# Tuning a helical minibinder against a (4Fe-4S)-binding protein

An isoleucine in a loop near the target's C-terminus offers a binder both a greasy side chain and a backbone available for hydrogen bonding. The target is a (4Fe-4S)-binding protein from Bacillota, and an 89-residue minibinder meets its loop-rich surface with helices 1 and 3. All structures and binding effects here are computed, and none has been measured.

Target sequence: MAKLRKPSPKYAVVACSGGCRATADCQYGCVGCGVCVSVCPFEAIELNALGVAEVDWTRCIGCGKCAKECPRAVISIHDRLNPIVVKCSNHDAGKAARQMCEVSCIGCGLCAKACPAGAITVKENLSEIDESLCLSCGQCAVKCPRHAIVDMRGILTPKCW

Starting binder: PSIRQEMKLLINAFKEFYLDMVEEPVKKIKDEKELREQLYSQIETFKEMKKGIKKLGLEKIIERILDTKIKRSDNKVVKEFLKLLKELL

Folding the sequences together gives this model.
Amino acid sequence: MAKLRKPSPKYAVVACSGGCRATADCQYGCVGCGVCVSVCPFEAIELNALGVAEVDWTRCIGCGKCAKECPRAVISIHDRLNPIVVKCSNHDAGKAARQMCEVSCIGCGLCAKACPAGAITVKENLSEIDESLCLSCGQCAVKCPRHAIVDMRGILTPKCW
Amino acid sequence: PSIRQEMKLLINAFKEFYLDMVEEPVKKIKDEKELREQLYSQIETFKEMKKGIKKLGLEKIIERILDTKIKRSDNKVVKEFLKLLKELL
Repeated sequence: MAKLRKPSPKYAVVACSGGCRATADCQYGCVGCGVCVSVCPFEAIELNALGVAEVDWTRCIGCGKCAKECPRAVISIHDRLNPIVVKCSNHDAGKAARQMCEVSCIGCGLCAKACPAGAITVKENLSEIDESLCLSCGQCAVKCPRHAIVDMRGILTPKCW
Repeated sequence: PSIRQEMKLLINAFKEFYLDMVEEPVKKIKDEKELREQLYSQIETFKEMKKGIKKLGLEKIIERILDTKIKRSDNKVVKEFLKLLKELL
């Protein structure tokens, strides 16, 4: 039952990790409203102990209902071949981003420097992975000093820091 | 099927190999001899993957993944096995 290998090639990601470590006082991140939980027909989404939505990859089929309804627009749909994701939506300058969240992207660009595929740009102070170029090697996630880039398979980073 | 897509597929296949053939056995097998036998039985599977790794020029990328897992592992048998995979690369 657990780790069921479903035929669906897609899954949802919430681009906010504050729920593991940070009190999200961030104007960009998840607000814990629970809309995504209520609309998910597969019970794949729960609010964690800090009130931030987390998606269970094993239950999600990538239908996109949660992404459509999210009032903060922080949920996106990814191919399962792209498990390396940026779990932050903060566009503030690095000092401000650091002050409001323990796991925020600060726009430092170390991920882009580490990427062997040239798949990463920092755009408006936020790391962005071009999944058409990404090889899923996870070097960006390993090198991120803020832990804002996560391996959703839990292989190269914990799923939650 | 582009070469970039083949590279991504192989890297993901290696990560799935690691999860299924290294990480899961470590959770289930407590006896050191039994764990060693289980891990080392996977060498032929890795050698087949090695052919694709060399063809696509992915040795450095796979080596970095192995280095990360070696550094972070606290299991002596697992470290030994991963170092062997790195040497076979």

## Leu19 to Arg

With binder Leu19 changed to Arg in helix 1, predicted affinity falls. Both side chains rest on target Ile155, but binder Asn12 loses its packing against target Leu81. Arginine may be bringing charge to a nonpolar contact for too little return.

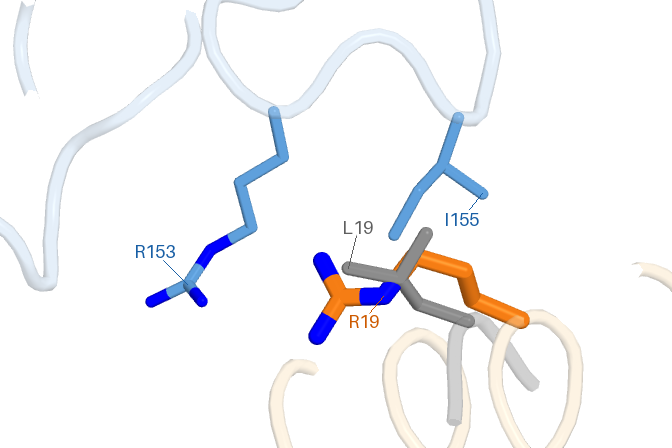
Binder Leu19 (gray) to Arg (orange), with target Arg153 and Ile155 in blue. In every panel, a dashed line is a polar contact in that particular model; the text follows the consensus of the predictions, so the two can differ.

## Asn12 to Arg and Glu48 to Leu

This mutant comes out far behind in the prediction. Binder Asn12, in helix 1, lies against target Leu81 and hydrogen bonds to its backbone, while Glu48 in helix 2 has no lasting target contact. The mutant cannot be placed reliably, so crowding by arginine is only a guess.

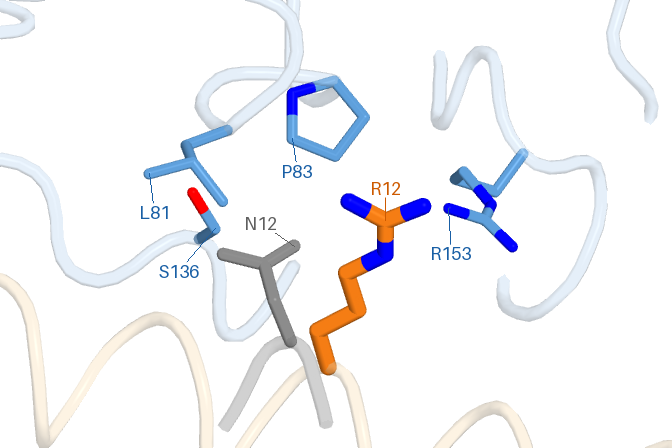
Binder Asn12 to Arg, with target Leu81, Pro83, Ser136 and Arg153.

## Leu9 to Glu and Arg64 to Thr

Predicted affinity is lower for this pair. In helix 1, Leu9 packs against target Leu81, which glutamate only grazes. In helix 3, threonine keeps Arg64's contact with target Gln139. Lost hydrophobic packing could contribute, but the mutations are not separated.

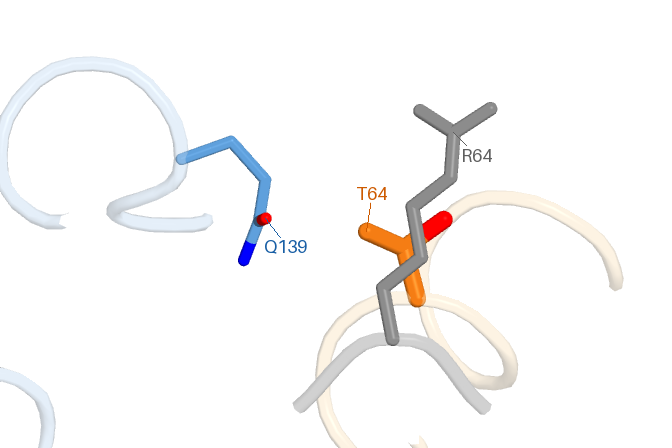
Binder Arg64 to Thr, beside target Gln139.

## Lys8 to Tyr and Asn12 to Asp

Together these helix 1 mutations are expected to reduce affinity sharply. Binder Lys8 hydrogen bonds to target Asn82 and the backbone of Glu131 and Cys134, an arrangement tyrosine probably cannot copy. Aspartate also puts a charge where Asn12 meets the target's Leu81 backbone. No trustworthy pose emerges to check either idea.

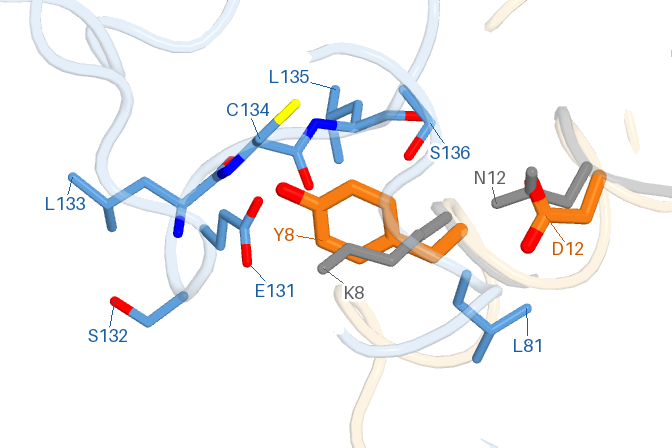
Binder Lys8 to Tyr and Asn12 to Asp, overlaid on the earlier pose, with target Leu81 and Glu131 through Ser136.

## Arg4 to Thr and Leu19 to Arg

The double mutant is predicted to bind much worse, and its placement is uncertain. In the current lead, Arg4 at the start of helix 1 lies along target Leu133 and bonds to its backbone. The drop exceeds that of Leu19 to Arg alone, suggesting that threonine is too short to keep the packing.

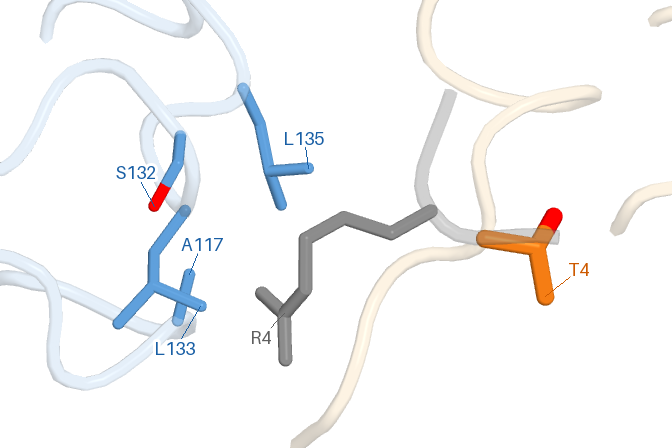
Binder Arg4 to Thr, with target Ala117, Ser132, Leu133 and Leu135.

## Arg64 to Tyr

Predicted affinity rises when tyrosine replaces binder Arg64, and this mutant becomes the current lead. Arginine contacts target Gln139, whereas the ring also reaches Val142 on the same target helix. A broad aromatic face seems to suit this partly nonpolar patch.

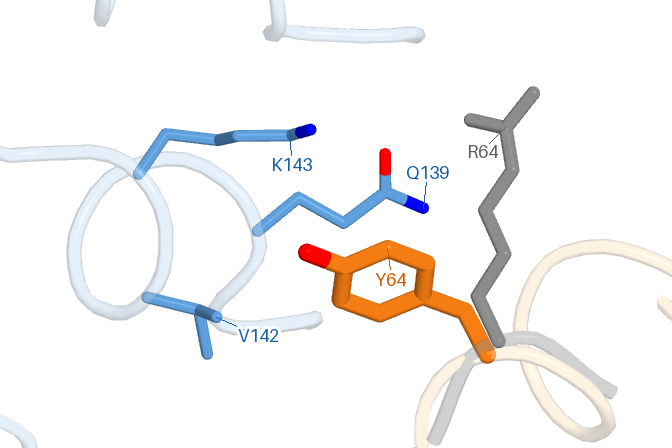
Binder Arg64 to Tyr, with target Gln139, Val142 and Lys143.

## Tyr18 to Gln and Arg72 to Lys

This combination comes out behind the current lead in the prediction. In helix 1, glutamine gives up Tyr18's packing against target Ile155. In helix 3, lysine merely brushes target Leu156, where Arg72 bonds to the backbone. Either loss may outweigh a new contact between binder Thr68 and target Val142.

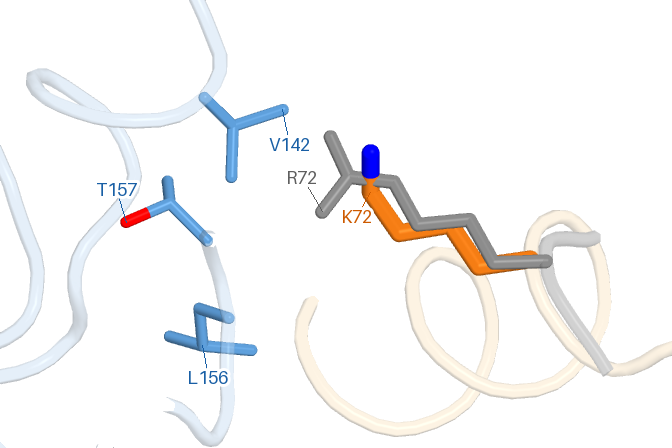
Binder Arg72 to Lys, with target Val142, Leu156 and Thr157.

## Leu19 to Arg alongside Tyr64

On the Tyr64 background, Leu19 to Arg is expected to reduce affinity. Arginine keeps the contact with target Ile155 and adds a hydrogen bond to the target's Arg153 backbone. Other contacts form too, but binder Tyr18 leaves target Ile155 and binder Ile65 leaves target Leu156, apparently a poor exchange.

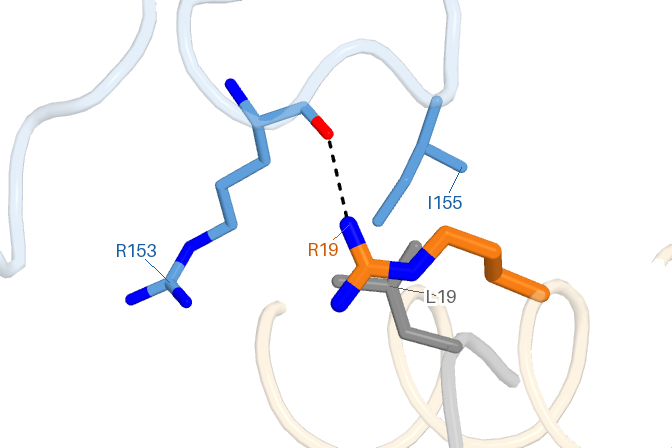
Binder Leu19 to Arg, beside target Arg153 and Ile155.

## Met7 to Lys and Asn12 to Gln

Predicted affinity falls steeply with these helix 1 mutations. Lysine still lies on target Leu135, as Met7 does, but brings a charge to that hydrophobic surface. Glutamine, a methylene longer than Asn12, touches target Leu81 without the backbone hydrogen bond. Either could be responsible.

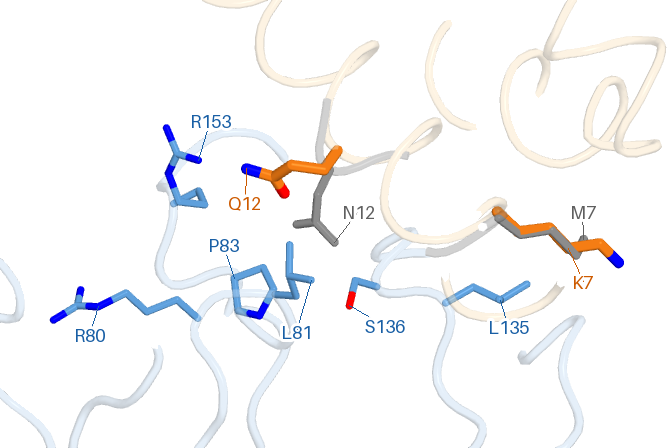
Binder Asn12 to Gln and Met7 to Lys, with target residues including Leu81, Pro83 and Leu135.

## Tyr64 to Phe and Arg72 to Gln

This helix 3 pair comes out ahead in the prediction, and both mutations are carried forward. Phenylalanine covers target Gln139 and Val142 without the hydroxyl, and neutral glutamine preserves the bond to the target's Leu156 backbone. Binder Thr68 picks up target Val142, but it does so in losing mutants too, so the contacts do not readily explain the gain.

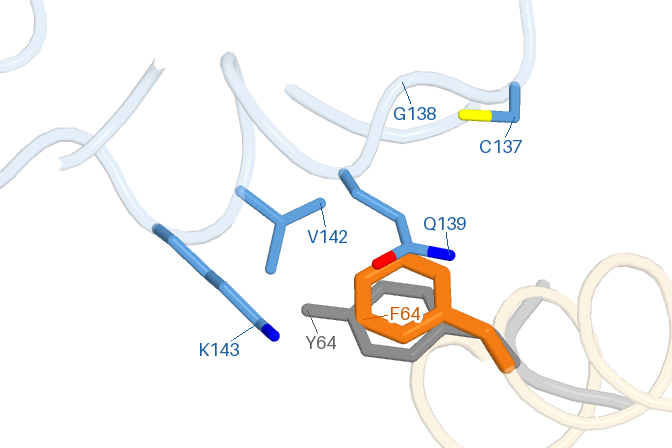
Binder Tyr64 to Phe, with target residues including Gln139, Val142 and Lys143.

## Lys15 to Phe and Leu19 to Arg

With both helix 1 mutations the design is predicted to bind better, and it becomes the current lead. Binder Lys15 touches target Ile155 and bonds to the Ser136 backbone. Phenylalanine trades that bond for a seat among target Cys137, Arg153, Ile155 and Leu156. Binder Arg19 stays on Ile155 and bonds to the Arg153 backbone, while binder Glu16 loses its salt bridge to that residue.

Since Leu19 to Arg alone loses on earlier backgrounds, burial of the ring is the likelier source of the gain, although Phe15 is never tested by itself.

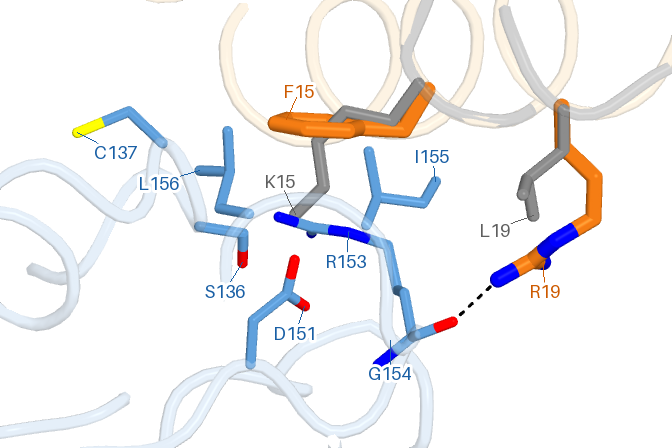
Binder Lys15 to Phe and Leu19 to Arg, with target residues including Ser136, Cys137, Arg153, Ile155 and Leu156.

## Leu9 to Ile and Asp20 to Ala

Predicted affinity is about the same, so neither helix 1 mutation is kept. Isoleucine only skims target Leu81, and binder position 20 makes no steady contact either way. Leu9's close packing may be dispensable, or a new hydrogen bond from binder Asn12 to target Arg153 may compensate.

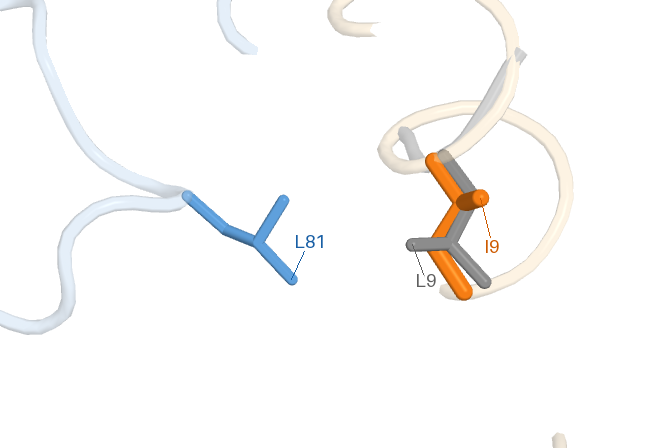
Binder Leu9 to Ile, beside target Leu81.

## Lys8 to Ile and Phe64 to Gln

This mutant is predicted to bind worse. Isoleucine retains packing against target Leu81 and Leu135 but cannot make lysine's hydrogen bonds. Glutamine holds target Gln139 while losing the ring's contacts with Val142 and Lys143. Binder Arg4 also slips off target Leu133, so the cost could come from either helix.

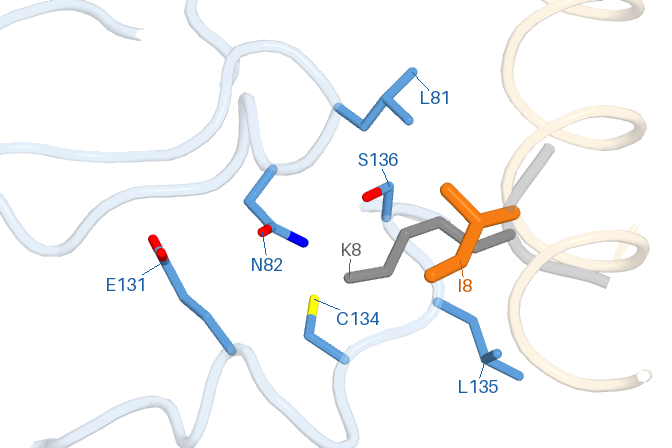
Binder Lys8 to Ile, with target residues including Leu81, Asn82, Glu131, Cys134 and Leu135.

## Arg4 to Met and Ile11 to Val

These helix 1 mutations leave predicted affinity essentially unchanged and are not kept. Methionine forfeits Arg4's backbone bond but lies against target Leu133 and Leu135, suggesting that reach matters more than charge here. The smaller valine keeps target Cys137 and lets go of Leu135.

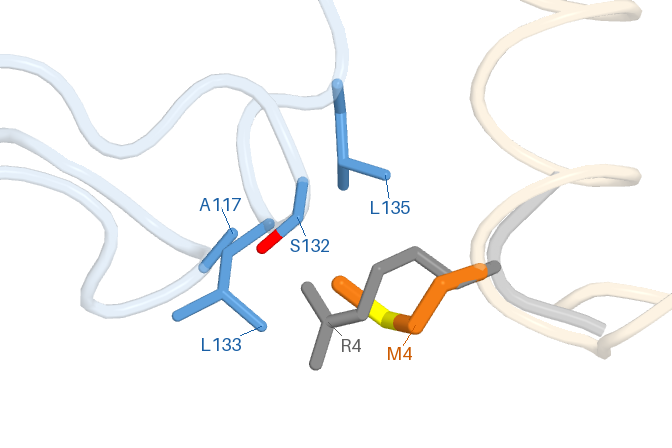
Binder Arg4 to Met, with target Ala117, Ser132, Leu133 and Leu135.

## Glu16 to Tyr

Tyrosine at binder position 16 comes out level in the prediction, and the current lead stands. Glu16, in helix 1, hardly reaches target Leu4, whereas the ring leans on target Arg153. Binder Asn12 gains a bond to Arg153 but loses packing against target Leu81, so the changes may cancel.

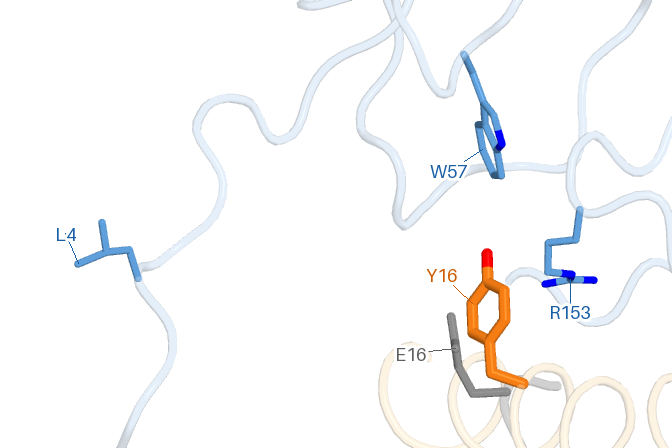
Binder Glu16 to Tyr, with target Leu4, Trp57 and Arg153.

## Arg19 to Gln and Thr68 to Ile

Predicted affinity holds steady, and this pair is not adopted. Glutamine stays on target Ile155 without Arg19's bond to the Arg153 backbone, hinting that the bond adds little. In helix 3, isoleucine meets target Val142 and Leu156 just as threonine does.

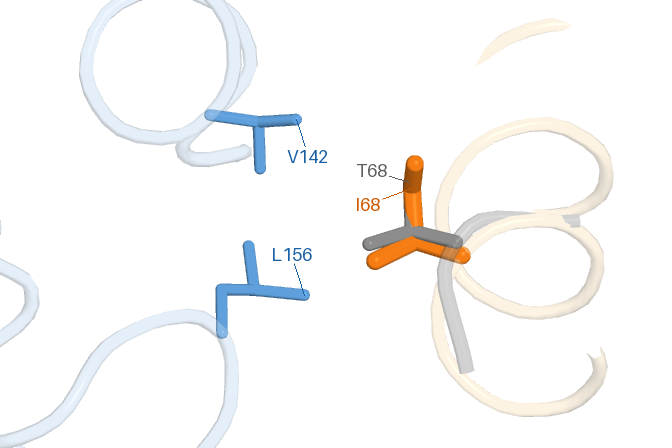
Binder Thr68 to Ile, with target Val142 and Leu156.

## The design with Phe15, Arg19, Phe64 and Gln72

The best design carries Lys15 to Phe, Leu19 to Arg, Arg64 to Phe (by way of Tyr) and Arg72 to Gln. Its predicted affinity is far higher than that of the starting binder, and its interface is modelled with confidence.

Final binder: PSIRQEMKLLINAFFEFYRDMVEEPVKKIKDEKELREQLYSQIETFKEMKKGIKKLGLEKIIEFILDTKIKQSDNKVVKEFLKLLKELL

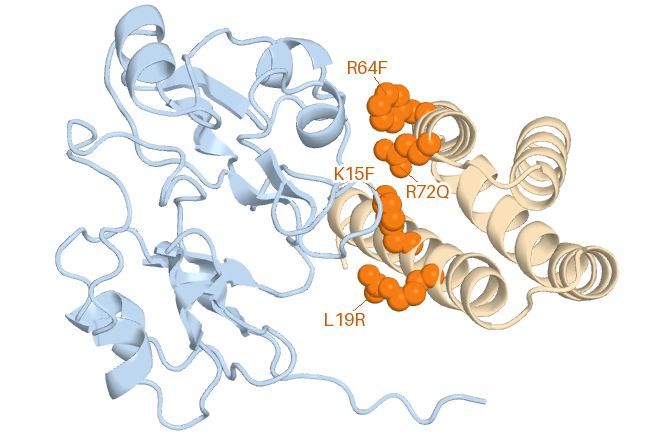
The final complex, with the target pale blue, the binder pale orange and side chains that differ from the start as orange spheres.

## What this target wants

The predictions favor hydrophobic packing edged by hydrogen bonds to the target's loop backbone. An aromatic ring at binder position 64, over target Gln139 and Val142, has the most direct support. Phenylalanine at binder position 15, beside target Ile155 and Leu156, is favored in combination with Arg19.

Paired mutations argue, less directly, for keeping binder Lys8 and Asn12 as hydrogen-bonding anchors, Met7 and Tyr18 for packing, a long side chain at position 4, and one at 72 that bonds to the target's Leu156 backbone. Binder positions 11, 16, 20 and 68 tolerate the substitutions tried. The predictions disfavor arginine at binder position 19 on its own, and they caution against added charge next to target Leu81 or Leu135 and against exchanges that give up the anchors' hydrogen bonds, even one as modest as Asn to Gln.